User: What surface does this minibinder cover on its target, an HTH marR-type domain-containing protein from Branchiibius?

Target: MSEPSDSSRVGELLLRCAHTVRKTTAEDLEPLGLSPHHARALEVIARGGAARGEPAIDVPPRLSLLAERLRIAPRSVTEVVDALEDKGLVRREPDPSDRRATVVRLTDEGEHTAARIRQLRHARMDRLLDALDHDEQTQLTVLLQKVLNGTEQPSDVSR

Starting binder: QSEEEELLELKEELFEAAFRYVLAFIEYLLLHLEIKEAEREGEGSEEEEEEMARREDEVEDELYDAEEEYDRVYERLQEVKERLEEEQ

Folding the sequences together gives this model.
Amino acid sequence: MSEPSDSSRVGELLLRCAHTVRKTTAEDLEPLGLSPHHARALEVIARGGAARGEPAIDVPPRLSLLAERLRIAPRSVTEVVDALEDKGLVRREPDPSDRRATVVRLTDEGEHTAARIRQLRHARMDRLLDALDHDEQTQLTVLLQKVLNGTEQPSDVSR
Amino acid sequence: QSEEEELLELKEELFEAAFRYVLAFIEYLLLHLEIKEAEREGEGSEEEEEEMARREDEVEDELYDAEEEYDRVYERLQEVKERLEEEQ
């Protein structure tokens, strides 16, 4: 009765790609001794005290901001920061503007590790796309843009 | 019953979480493709590179949030399904 749905199949394939990338993320991080959660926390710390969705700023974040951005309880952020500090990637310091508060700063090794995490992420995505040549990647870009544009604005009088 | 109603609600939540996750992944993939193309054509101005970095942070945040939400709902759904099967 109903014909096979191409859009349902495409959605399922995209979800599979997302799961594959996520699985390989954990594998890529294992040699660094980091879980995906700890790697995420390190990257969030690297962005500084900026609010979520705001540009990065060069001010170390307070523990309360980290708990908010990671969406975890205050006790859990303490455990994450403890783990990162034990690895030599971060250091707690008193907030210069309010000594009752604690901020978390990357060490030199923490900055190097955060950069390595970014490099691994880009390499992982490159490997995912390696099956496609340049023309195919260009076509994929156009198709993905059409998908996203179709979800934003149904009417556009331009050419 | 209460648990059967919870299962239905979780299935609806999982569908919404999966949709969010797929859209976040599409944006993530598109951004990576844009970065690769920019590298092939040579890098733009410092201002363009900073804007790309900001977009990358936003896209990564949304993807992470969508992944975590999907997992949370999926795990809860499995727990409820197992309890219902054990009661039979």

Expert: The binder's first helix lies along a largely hydrophobic surface that includes target L14, A18, V21, M125, L144 and L148. Its second helix brings acidic side chains to an arginine-rich area, including target R40, R47, R52, R118 and R121. All structures and outcomes here are computed, with nothing measured.

User: What happens with binder mutations I26F, D57K and D65N together?

Expert: I26 starts against target L14, L144 and L148, D57 rests on target R47, and D65 forms salt bridges with target R52 and R71. The variant ranks far worse and is dropped. F26 loses L148, K57 hardly reaches R47, and N65 touches R71 with neither bridge. Removing negative charge beside arginines is a plausible cause, though the bulkier ring may share the blame.

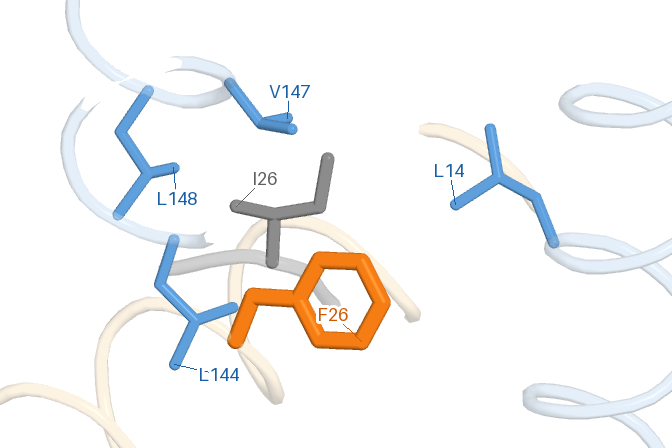
I26F (old side chain gray, new orange) with target L14, L144, V147 and L148 (blue). The close-ups each come from a single predicted structure, whose polar contacts are dashed; a bond that most other predictions lack is treated as absent in the text.

User: And Y64H?

Expert: Y64 hydrogen-bonds to target H37 and leans on target R40. The ranking is about level, so the start remains the working design. Histidine both touches and hydrogen-bonds to that arginine, perhaps trading one polar contact for another.

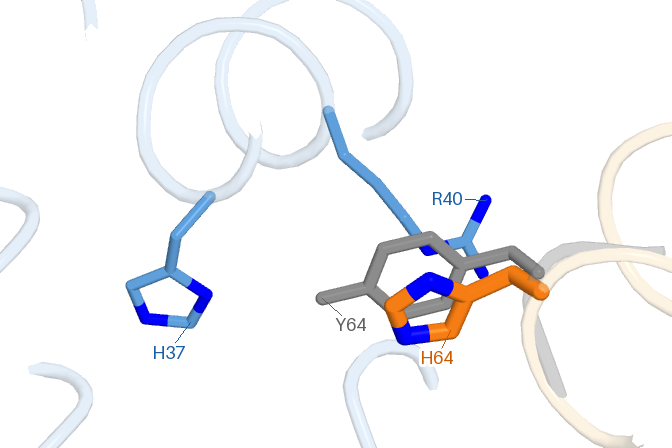
Y64H beside target H37 and R40.

User: What does D57Y do?

Expert: It replaces the aspartate lying against target R47. The modelled interaction is essentially unchanged, and D57 stays. Tyrosine keeps R47 and reaches target P55, so added packing may offset the lost charge.

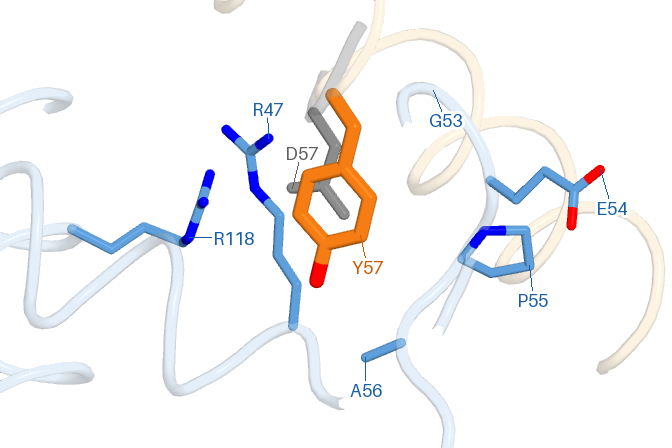
D57Y with target R47, P55 and R118.

User: How about F25E, R40A and E68Y?

Expert: F25 sits on target C17, A18 and V21, binder R40 hydrogen-bonds to target H134, and E68 grazes target R22. The predicted loss is large, and none is kept. The binder shifts: E25 retains only V21, A40 has no stable partner, and Y68 hydrogen-bonds to the backbone of target R71. A charge on a hydrophobic patch is suspect, but this variant cannot separate the mutations.

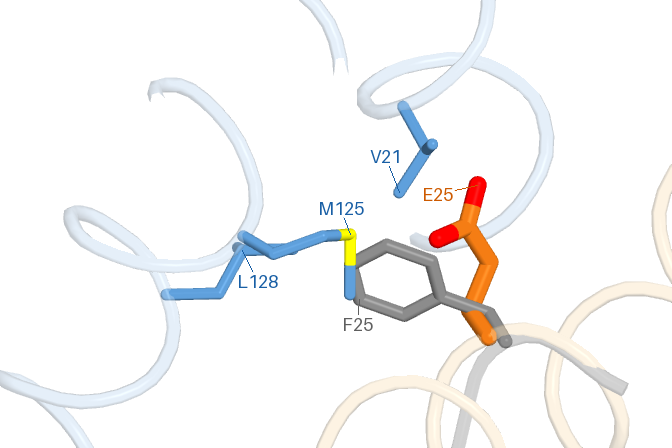
F25E near target V21, M125 and L128, with the old binder overlaid on the new pose.

User: What about Y70H?

Expert: Y70 rests against target H19. This variant ranks about the same and is set aside. The smaller ring only brushes H19, suggesting that the contact contributes little.

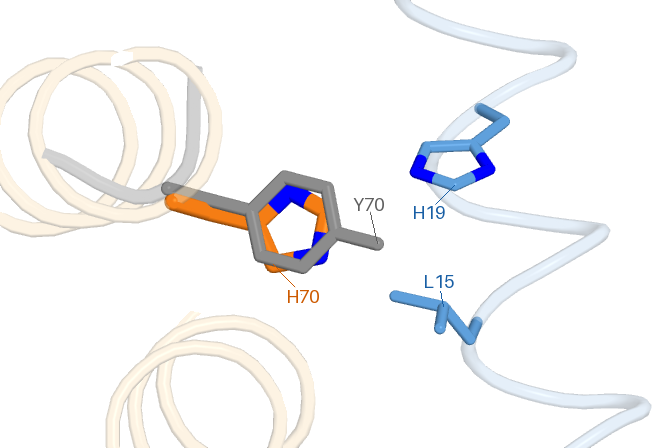
Y70H near target L15 and H19.

User: And R54V?

Expert: Binder R54 touches P55 in a target loop. The modelled interaction gets stronger, making this the working design. Valine nestles against target G53, E54 and P55, and a compact, uncharged side chain probably suits this loop amid the target's arginines. Elsewhere, binder K36 gains a salt bridge to target D130, while binder H32 loses target H122 and D126.

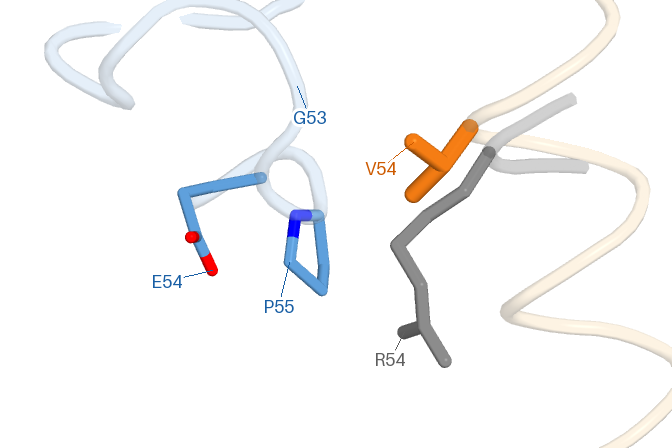
R54V with target G53, E54 and P55.

User: How does D57N fare on that background?

Expert: Here D57 touches target R47 and forms a salt bridge with it. There is no clear predicted gain or loss, so aspartate remains. Asparagine keeps the contact without the bridge, which therefore seems dispensable.

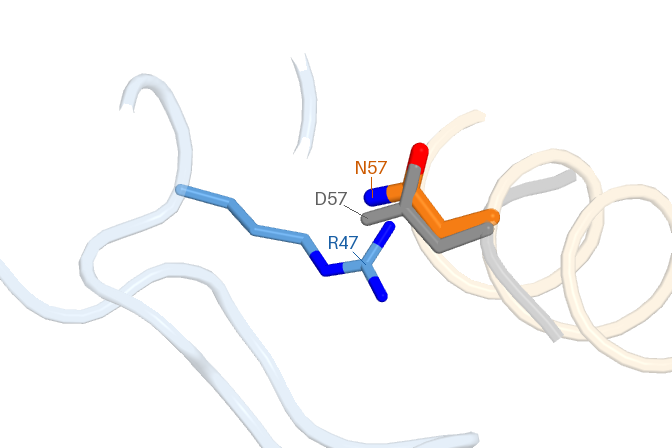
D57N beside target R47.

User: What of Y28F, L30V and D61E?

Expert: Y28 lies on target R121 and M125, L30 meets target T141 and Q145, and D61 pairs with target R40, R47 and R52. The variant is expected to be a weaker binder and is discarded. F28 keeps its partners, V30 moves to target L144 and L148, and E61 bridges target R52 and R69. The longer acid may fit the arginine cluster less well, though its effect is not isolated.

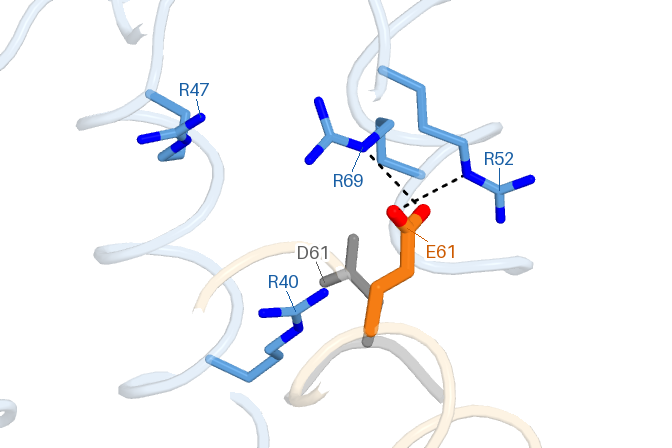
D61E among target R40, R47, R52 and R69.

User: And K36F with E56W and E67D?

Expert: K36 forms salt bridges with target D126 and D130, E56 pairs with target R121 and hydrogen-bonds to target H122, and E67 pairs with target R22. This ranks worse, leaving the working design as it is. F36 lies against target H122, M125, D126 and L129, W56 rests on R121, and D67 keeps its bridge. The aromatic packing probably fails to repay the lost charge pairs.

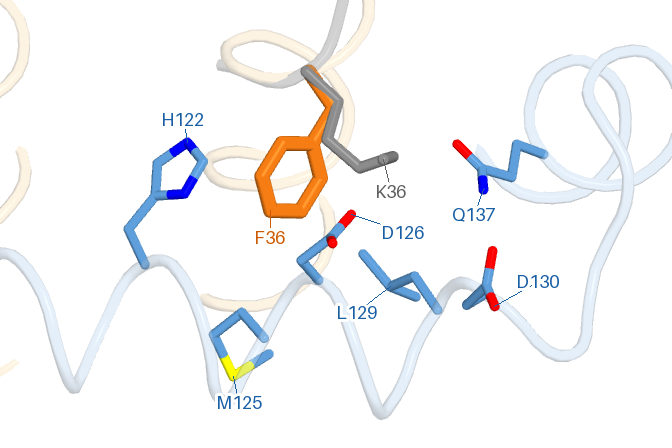
K36F with target H122, M125, D126, L129 and D130.

User: What does E34D change?

Expert: E34 only skims target Q145. The ranking holds roughly steady, and glutamate is retained. Aspartate just skims target T141 instead, as might be expected at the interface's edge.

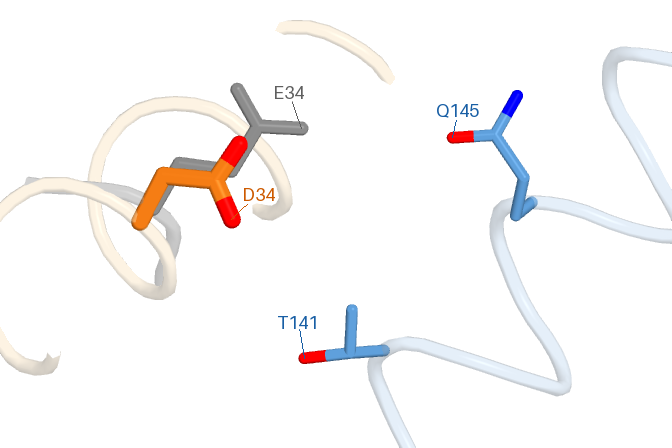
E34D near target T141 and Q145.

User: What about F25E alone?

Expert: The ring covers target C17, A18 and V21. The modelled interaction gets much weaker, so F25 stays. Glutamate still touches A18 and V21 but loses C17. It likely pays for shedding water without a compensating charge partner, and this could account for much of the earlier predicted loss in combination.

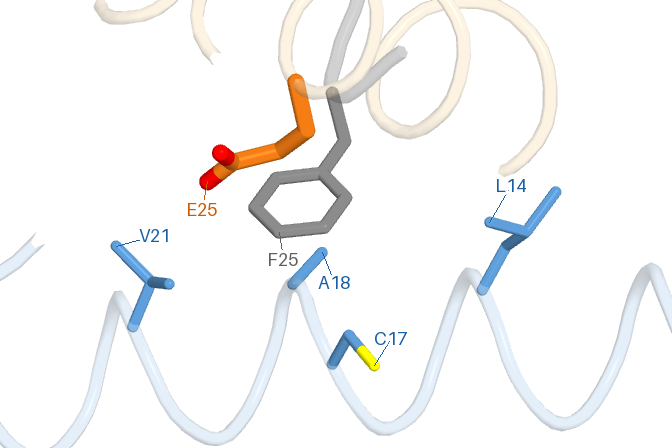
F25E with target L14, C17, A18 and V21.

User: And E56K?

Expert: E56 has its salt bridge to target R121 and hydrogen bond to target H122. The result is a predicted loss, and the mutation is rejected. Lysine makes neither bond and puts positive charge near R121. Together with the variant containing E56W, this suggests that an acid matters here.

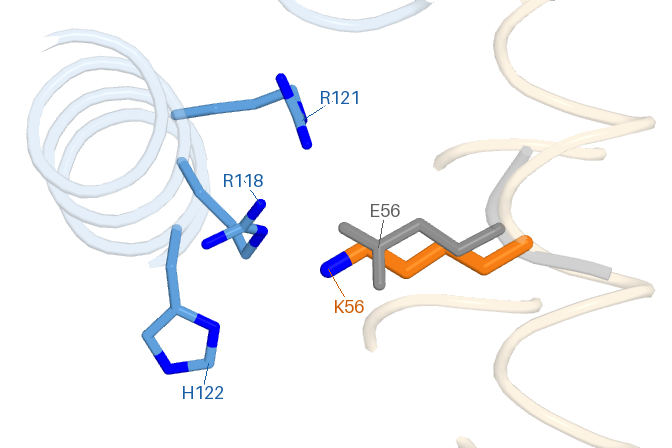
E56K beside target R118, R121 and H122.

User: How do H32F, E62D and E67F fare?

Expert: H32 touches target R121 and M125, E62 has no lasting contact, and E67 pairs with target R22. The variant ranks better, and all three join R54V in the working design. F32 adds target H122, D62 forms a salt bridge with target R52, and F67 lies against R22 without the old bridge. Either better packing or the new charge pair could be responsible, so no single mutation earns the credit.

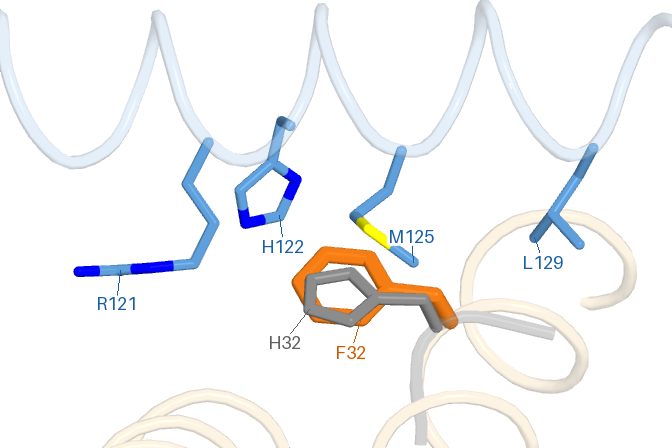
H32F with target R121, H122, M125 and L129.

User: What happens with Y70W?

Expert: Y70 still rests on target H19. Predicted binding is much the same, so tyrosine stays. Tryptophan touches the same histidine, and the position appears indifferent to ring size.

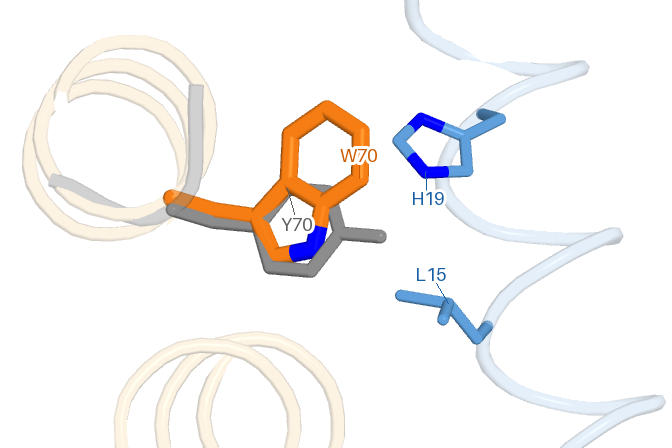
Y70W near target L15 and H19.

User: And Y21L, K36R and A53K?

Expert: Y21 covers target L15, A18 and H19 and hydrogen-bonds to the A18 backbone. K36 bridges target D126 and D130, while A53 scarcely reaches target R118. The variant ranks about level and is not adopted. L21 keeps only L15, R36 preserves both bridges and hydrogen-bonds to target Q137, and K53 stays peripheral. The effects may be small or may cancel.

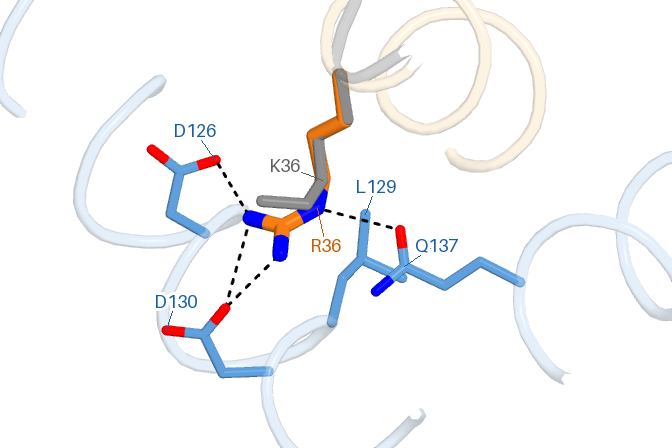
K36R with target D126, L129, D130 and Q137.

User: Which design is best overall, and what does this target want?

Expert: The design carrying H32F, R54V, E62D and E67F is expected to be a stronger binder than the start, and its interface is confidently predicted.

Final binder: QSEEEELLELKEELFEAAFRYVLAFIEYLLLFLEIKEAEREGEGSEEEEEEMAVREDEVEDDLYDAFEEYDRVYERLQEVKERLEEEQ

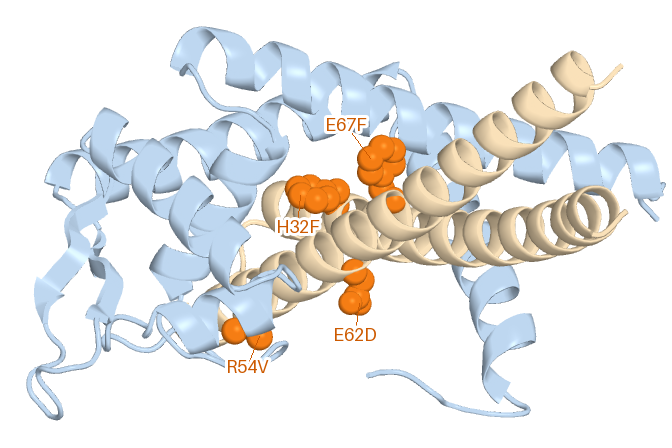
The final complex, with the target pale blue, the binder pale orange and the mutated side chains as orange spheres.

On the binder's first helix, the predictions favor a hydrophobic face, with the clearest evidence for F25. V22, I26, L29, L30 and L33 extend that face, though none is tested alone. A positive side chain at binder position 36, lysine or arginine, appears to suit target D126 and D130.

On the second helix, they favor a compact valine at 54 against the target loop and an acid at 56 beside target R121. Aspartates at binder positions 61, 62 and 65 and phenylalanines at 32 and 67 have support only from combined mutations. Positions 34, 57, 64 and 70 tolerate the single replacements tried.

The predictions argue against an acid at binder position 25, a positive charge at 56 and, less certainly, exchanging the salt bridges at 36 and 56 for aromatic bulk.